# Antibody Fv mutations against a DUF427 domain-containing protein

The target is a DUF427 domain-containing protein from Alcanivoracaceae: MKAIWQGHVLAASNHVIFMGGQHFFPPESVRRNFLVPSERRTRDDWRGEICYFHLQSEDRQITDAAWYYPAPVDDVAAISGYIAFGEGVVIGH

Starting Fv, with heavy chain (HC) and light chain (LC) each numbered sequentially: VH: QVQLQQPGSELVRPGASVKLSCKASGYTITSLFMHWVKQRPGQGLEWIGNIDPRKGRINYNEKFKRKATLTVDTSSNTAYMELSSLTSEDSAVYFCTVNLNRYWGQGTSVTVSS VL: DVVMTQTPLSLPVSLGDQASISCRSSQSLLHPQTLIMLHWYLQKPGQSPKLLIYKASNRASGVPDRFSGSGSGTDFTLKISRVEAEDLGVYFCSQTFRSPHTFGGGTKLEIK

Here is the predicted structure of the unmutated complex.
């Protein structure tokens, strides 16, 4: 399974977790050169604190378009540190 | 090819305000955060703040929060920084920069003289 | 604020020498997701800074391979394997991990 943005492969893994309509990629499968830490933090009522990244290439940045749960609640602990993508990212094989 | 164009110099009087422009080309200005950086001789580089031109969110260095006002005009693809209540301490070169300071304008030299 | 300390302040060299510039941060720049938001720039007189190295070790497009960056946590190094005349100027490190973003004080690379 791959996450693609502007023709770039952001992540590729056979160990993606699908949960709540979102694809969560193992952190080691994600290309770090496209990630910029965001200062934004929010809280999901059901899973816990959410930390964000901007997606950035040489000529474009999409604000808060990737995220992860650093310490999710026990019943979704499997996605701890896994990265999901949003706006502008296409998930496929 | 991202390019940022700034006017070369501005001469202003103490106590006045000046509005510095940064015209973007090679990309749509809403695609990247715009940052502003001050450089005085002997003082090095200081980050003033940034603006997310898509959401309008502004983050200021607390040191400049009462000095600088950041705006963007998406129709002209141009970012602005207004400096208020100018003193000699504001005489510096001011750069606009995008993409984690990958692309820089040439800088505007602001001279505050009585 | 994260304080960025560069050493040396001035680095006199002969052409062809190896040069090494140090940058230390007052706080770790290591993100929990293993990102390092530490960057290096060269500024020549009358010019804007030019990005050399981003995220500690990545050369920007068009930067010669004689430039390399390394380090993690609080200690970072820029190396120039064989200094050329076009490399002379002032080198800055910066961090973009914590607000406000901050710069080192600069290192002037100059001819002996």
């Amino acid at each position: 399974m791959k996450a693609i943005w502007q023709g770039h492969v952001l992540a590729a893994s056979n160990h993606v977790i699908f949960m709540g309509g979102q694809h969560f990629f193992p952190p080691e499968s994600v290309r770090r050169n496209f990630l910029v830490p965001s200062e934004r933090r929010t809280r999901d009522d059901w899973r816990g604190e959410i930390c964000y990244f901007h997606l950035q290439s040489e000529d474009r940045q999409i604000t808060d378009a990737a995220w992860y749960y650093p310490a999710p609640v026990d019943d979704v602990a499997a996605i701890s540190g896994y990265i999901a993508f949003g706006e502008g990212v296409v998930i496929g094989h | 090819q991202v390019q940022l164009q700034q006017p070369g110099s501005e001469l202003v009087r103490p106590g006045a305000s000046v509005k510095l422009s940064c015209k973007a080309s090679g990309y749509t200005i809403t695609s990247l955060f715009m940052h502003w950086v001050k450089q005085r001789p002997g003082q090095g580089l200081e980050w003033i703040g940034n603006i997310d031109p898509r959401k309008g969110r502004i983050n200021y260095n607390e040191k400049f929060k009462r000095k600088a006002t950041l705006t963007v005009d998406t129709s002209s693809n141009t970012a602005y920084m207004e400096l208020s209540s100018l003193t000699s301490e504001d005489s510096a070169v001011y750069f606009c920069t995008v993409n984690l300071n990958r692309y820089w304008g040439q800088g505007t030299s602001v001279t505050v003289s009585s | 604020d994260v304080v960025m300390t560069q050493t040396p302040l001035s680095l006199p060299v002969s052409l062809g020498d190896q040069a090494s510039i140090s940058c230390r941060s007052s706080q770790s720049l290591l993100h929990p997701q293993t990102l390092i938001m530490l960057h290096w720039y060269l500024q020549k007189p009358g010019q804007s800074p030019k990005l050399l190295i981003y995220k500690a070790s990545n050369r920007a497009s068009g930067v010669p391979d004689r430039f390399s960056g390394s380090g993690s946590g609080t200690d970072f190094t820029l190396k120039i394997s064989r200094v050329e005349a076009e490399d002379l100027g002032v080198y800055f490190c910066s961090q973009t991990f914590r607000s406000p973003h901050t710069f080192g004080g600069g290192t002037k690379l100059e001819i002996k």

A model scores each mutation's effect on binding, so structures and outcomes alike are computed rather than measured.

## HC Y27K and HC R102Y

The first design combines HC Y27K in CDR-H1 with HC R102Y in CDR-H3, and by the score it is inferior to the starting Fv. HC Tyr27 only grazes target Asp59, as HC Arg102 does target Glu58. Neither replacement can be placed reliably, and their effects cannot be separated. The starting Fv remains the template, the best design so far and the basis for each new one.

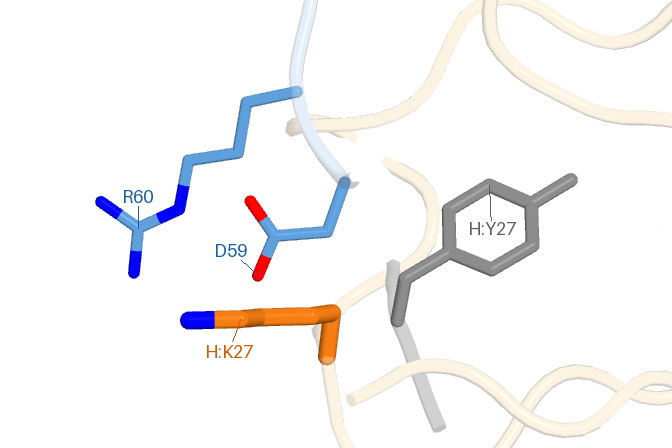
HC Y27K, with the old side chain in gray, the new one in orange and target Asp59 and Arg60 in blue. Dashes in these pictures mark polar contacts in a single prediction; the text counts only contacts that most of the models share.

## HC S31H

HC S31H, in CDR-H1, scores about level with the template. HC Ser31 lies against target Arg60 and forms a backbone-to-backbone hydrogen bond with target Gln61. Histidine keeps both contacts and adds a hydrogen bond to Arg60, with no evident benefit. The template is unchanged.

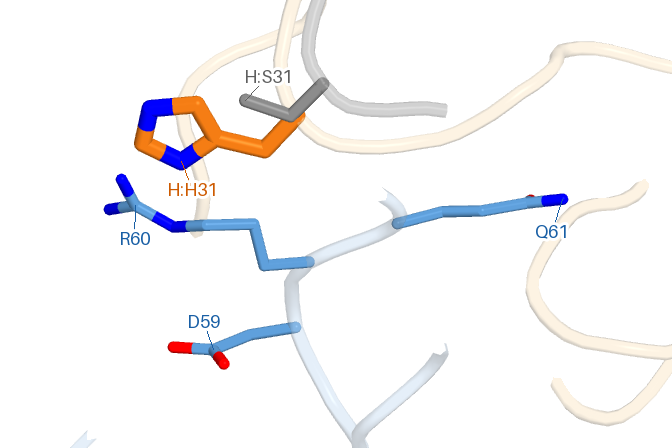
HC S31H beside target Asp59, Arg60 and Gln61.

## HC S31H and LC T34I

Pairing HC S31H with LC T34I in CDR-L1 gives a design far superior by the score. HC His31 behaves as before. LC Thr34 merely brushes target Arg32, whereas isoleucine settles against target Leu35, Pro37 and Phe53, a nonpolar patch suited to a branched hydrocarbon.

Elsewhere, HC Phe33 gains contact with target His54, HC Lys55 forms a salt bridge with target Glu87, and HC Arg57 nears the like-charged target Arg40. HC Asn99 loses some contacts with target residues 56 to 58. Since S31H alone changes little, the isoleucine probably drives the gain, though the two may cooperate. Both mutations enter the template.

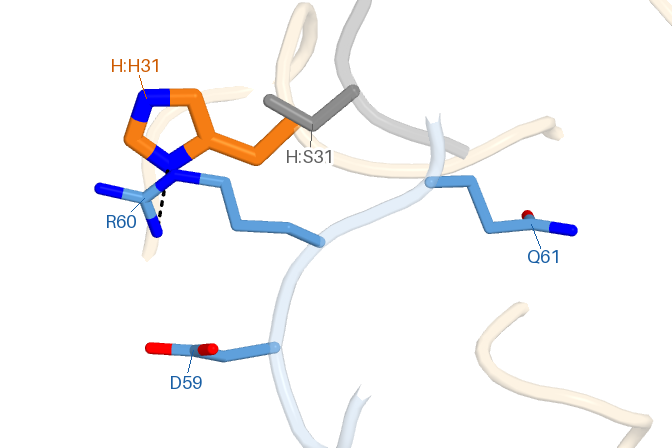
HC S31H in the paired design, with target Asp59, Arg60 and Gln61.

## HC N99H

By the score, HC N99H in CDR-H3 is inferior to the new template. HC Asn99 hydrogen-bonds to target Gln56 and to the backbone of target Glu58. Histidine keeps the Glu58 bond and leans on that residue, but gives up Gln56, while HC Phe33 loses a backbone hydrogen bond to target Gln61. The compact amide seems to fit this polar network better, and it stays.

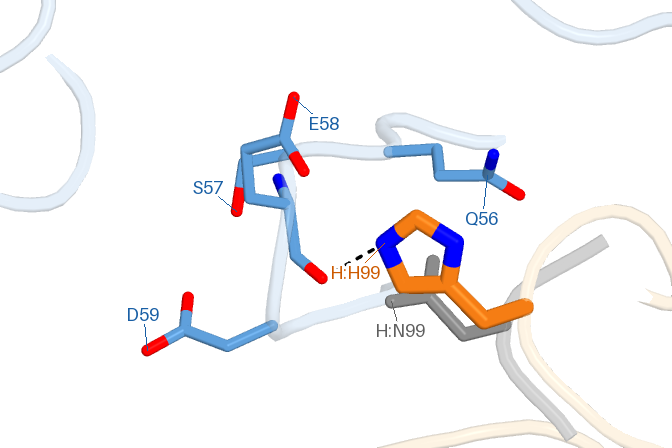
HC N99H with target Gln56, Ser57, Glu58 and Asp59.

## HC F33M and LC P32K

A design carrying HC F33M in CDR-H1 and LC P32K in CDR-L1 is far inferior by the score. HC Phe33 rests against target His54, Gln61 and Thr63, while methionine retains only the backbone hydrogen bond to Gln61. LC Pro32 skims target Arg32, and lysine finds no lasting partner. LC Ile34 also loses target Pro37. Removing the aromatic ring or loosening the LC loop could each be responsible, and neither mutation is kept.

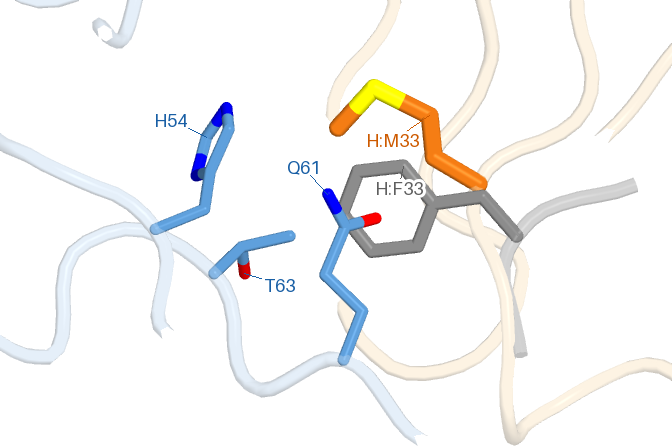
HC F33M near target His54, Gln61 and Thr63.

## LC F97S

LC F97S, in CDR-L3, proves far inferior by the score and is dropped. LC Phe97 sits against target Pro37, a favorable pairing of an aromatic ring with proline. The serine has no reliable modelled placement, so lost nonpolar bulk is only a plausible explanation.

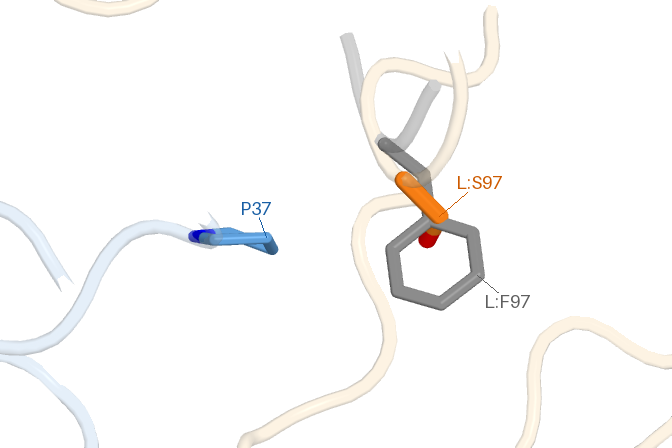
LC F97S next to target Pro37.

## LC I34F

With LC I34F in CDR-L1, the design is far inferior to the template by the score. Isoleucine contacts target Leu35, Pro37 and Phe53, but phenylalanine holds no consistent contact and the Fv shifts on the target. Neighboring LC residues pick up contacts, while HC Phe33 loses target His54 and Thr63 and the HC Lys55 salt bridge breaks. The ring is probably too large or poorly shaped for this spot, so isoleucine stays.

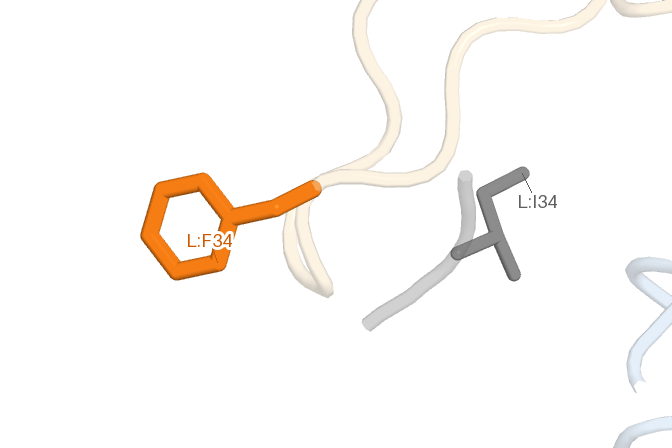
LC I34F, with the old binder overlaid on the new pose and no target residue near enough to draw.

## LC M37F

The score rates LC M37F, also in CDR-L1, far inferior. LC Met37 lies across target Val36 and Pro37. A rigid ring may not fit where flexible methionine does, although the mutant structure is too uncertain to confirm this. The template keeps methionine.

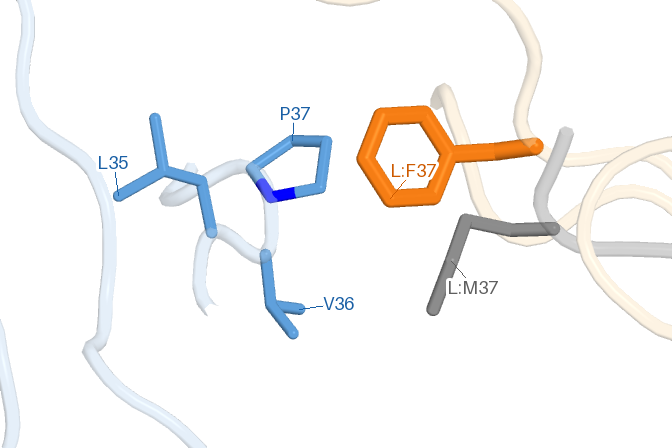
LC M37F alongside target Leu35, Val36 and Pro37.

## HC D52R

HC D52R reverses a charge in CDR-H2 and is far inferior by the score. HC Asp52 hydrogen-bonds to target Thr63. Arginine does so too and also reaches the backbone of target Gln61, so the contacts do not explain the drop. Its length, or its positive charge in an already basic loop, may be the cost. Aspartate is retained.

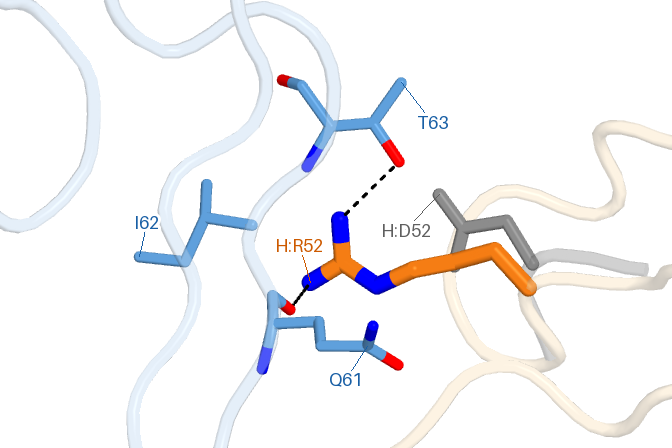
HC D52R with target Gln61, Ile62 and Thr63.

## HC F33Y

HC F33Y in CDR-H1 comes out inferior by the score. Like phenylalanine, tyrosine touches target Gln61 and Thr63, and it adds a hydrogen bond to Thr63. It loses the contact with target His54 and the backbone hydrogen bond to Gln61. A new hydrogen bond is evidently not enough by itself, and the template stands.

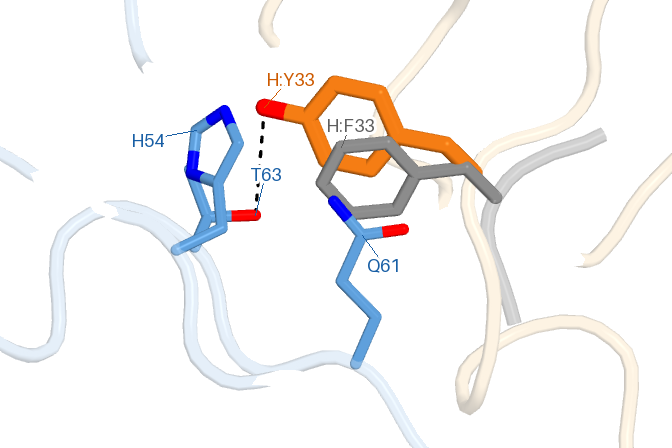
HC F33Y beside target His54, Gln61 and Thr63.

## HC F33W

HC F33W, at the same position, is superior by the score and joins the template. Tryptophan makes the same trade as tyrosine, keeping contact with target Gln61 and Thr63 and hydrogen-bonding to Thorr63 at the expense of target His54 and the backbone bond. The contacts therefore do not explain the opposite outcomes. The broader indole ring may cover this surface better, or present its hydrogen bond at a better angle.

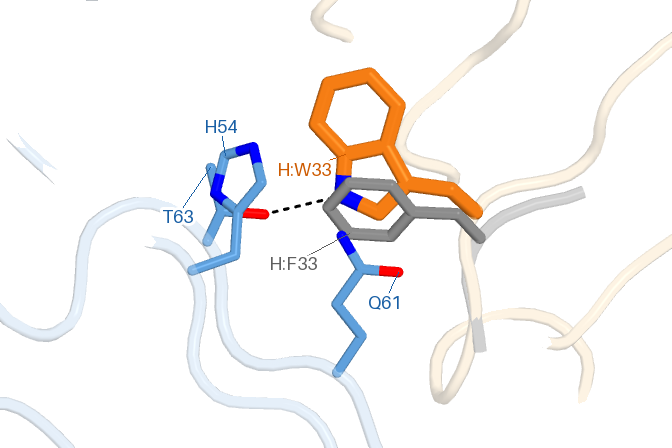
HC F33W beside target His54, Gln61 and Thr63.

## LC Q33D

By the score, LC Q33D in CDR-L1 is far inferior to the updated template. LC Gln33 hydrogen-bonds to the backbone of target Pro27 and nestles against target Pro27, Phe53 and Ile83. Aspartate cannot be positioned with confidence, but a short, charged side chain is likely a poor match for these nonpolar surroundings. It is discarded.

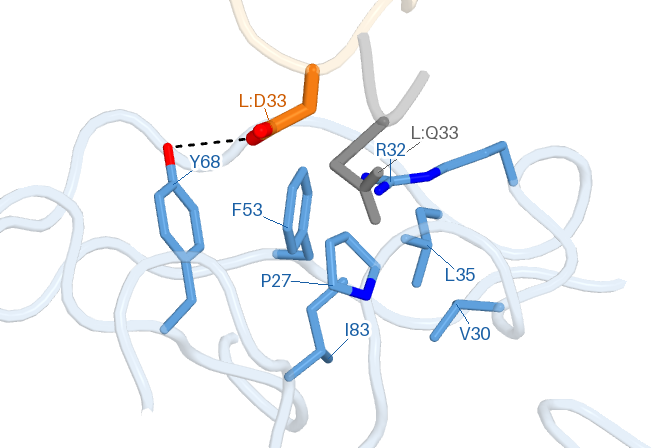
LC Q33D among target residues including Pro27, Phe53, Tyr68 and Ile83.

## LC F97Q

LC F97Q in CDR-L3 yields a design inferior by the score. Phenylalanine's contact with target Pro37 dwindles to a glancing one with glutamine. Elsewhere, contacts form with target His54 and Tyr68, while LC Gln33 stops packing against target Pro27. Together with the serine result, this suggests a preference for a large nonpolar side chain, and phenylalanine stays.

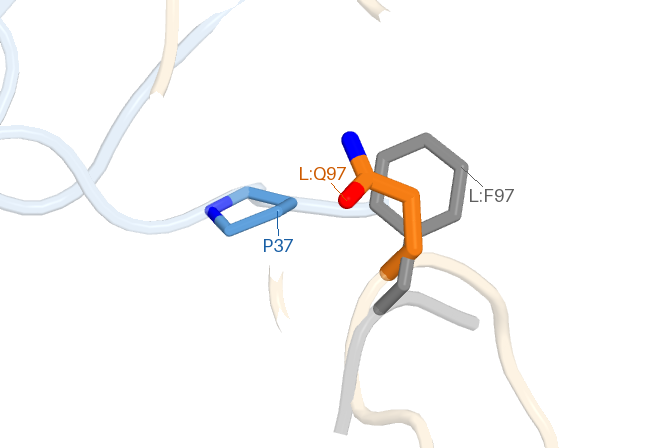
LC F97Q next to target Pro37.

## LC P32M

The CDR-L1 mutation LC P32M is far inferior by the score. Where proline hardly reaches target Arg32, methionine engages target Phe53, Tyr68 and Gly81. However, the Fv moves, LC Gln33 loses its packing against target Pro27 and Phe53, and HC Lys55 parts from target Glu87. Proline, which is retained, may matter mainly by shaping the loop.

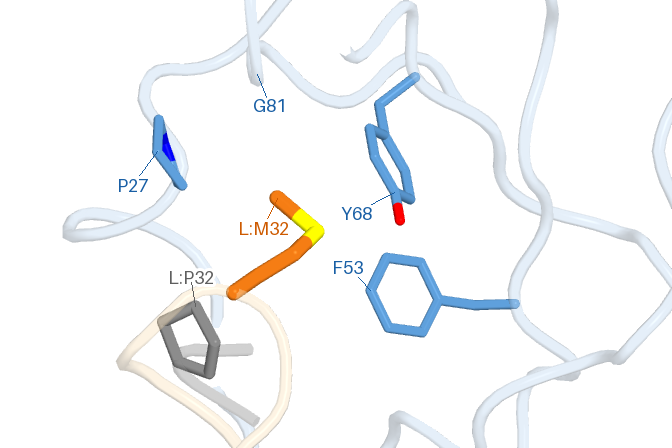
LC P32M with target Pro27, Phe53, Tyr68 and Gly81.

## LC Q33Y

LC Q33Y in CDR-L1 is superior by the score and is carried forward. Tyrosine keeps glutamine's contacts with target Pro27, Phe53 and Ile83 and extends to target Tyr68 and Gly81. Its hydrogen bond goes to the backbone of Gly81 instead of Pro27. An aromatic ring with a polar tip appears to suit this largely nonpolar site. LC Phe97 loses its contact with target Pro37, so that contact may not fully explain the preference for phenylalanine there.

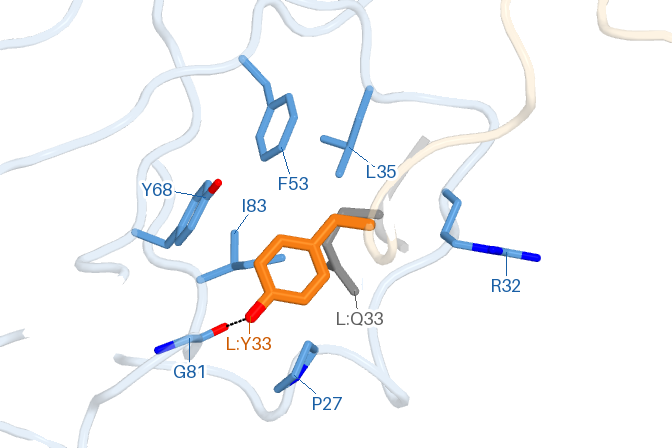
LC Q33Y among target residues including Pro27, Phe53, Tyr68, Gly81 and Ile83.

## HC S31H, HC F33W, LC Q33Y and LC T34I

The best design carries these four mutations. It is far superior to the starting Fv by the score, and its interface is predicted with confidence.

Final sequence: VH: QVQLQQPGSELVRPGASVKLSCKASGYTITHLWMHWVKQRPGQGLEWIGNIDPRKGRINYNEKFKRKATLTVDTSSNTAYMELSSLTSEDSAVYFCTVNLNRYWGQGTSVTVSS VL: DVVMTQTPLSLPVSLGDQASISCRSSQSLLHPYILIMLHWYLQKPGQSPKLLIYKASNRASGVPDRFSGSGSGTDFTLKISRVEAEDLGVYFCSQTFRSPHTFGGGTKLEIK

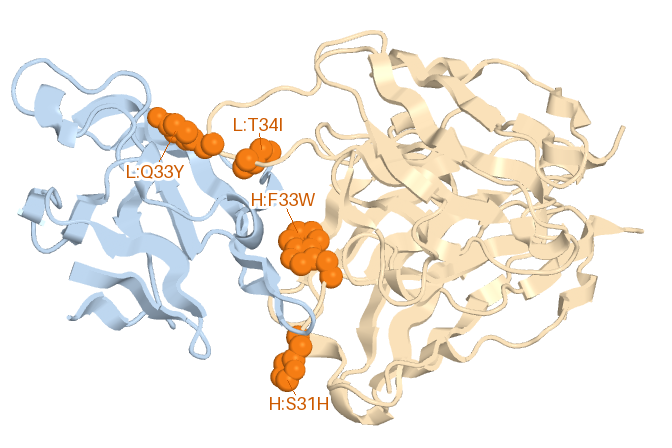
The final complex, with the target in pale blue, the Fv in pale orange and the mutated side chains as orange spheres.

## What this target wants from a binder

The predictions favor closely fitted nonpolar contacts between CDR-L1 and the target surface around Pro27, Leu35, Pro37, Phe53 and Ile83. Of the residues tried, that means aromatic LC Tyr33, branched LC Ile34 and flexible LC Met37, supported by LC Pro32 and, in CDR-L3, LC Phe97.

Along the more polar target stretch from Gln56 to Thr63, they favor a broad ring at HC Trp33 and short hydrogen-bonding side chains at HC Asp52 and HC Asn99. HC position 31 accepts serine or histidine about equally when tested alone.

They disfavor phenylalanine at LC 34 or 37, aspartate at LC 33, serine or glutamine at LC 97 and replacement of LC Pro32, as well as tyrosine at HC 33, arginine at HC 52 and histidine at HC 99. Extra contacts at one residue do not ensure better predicted binding, particularly when the Fv shifts and loses others.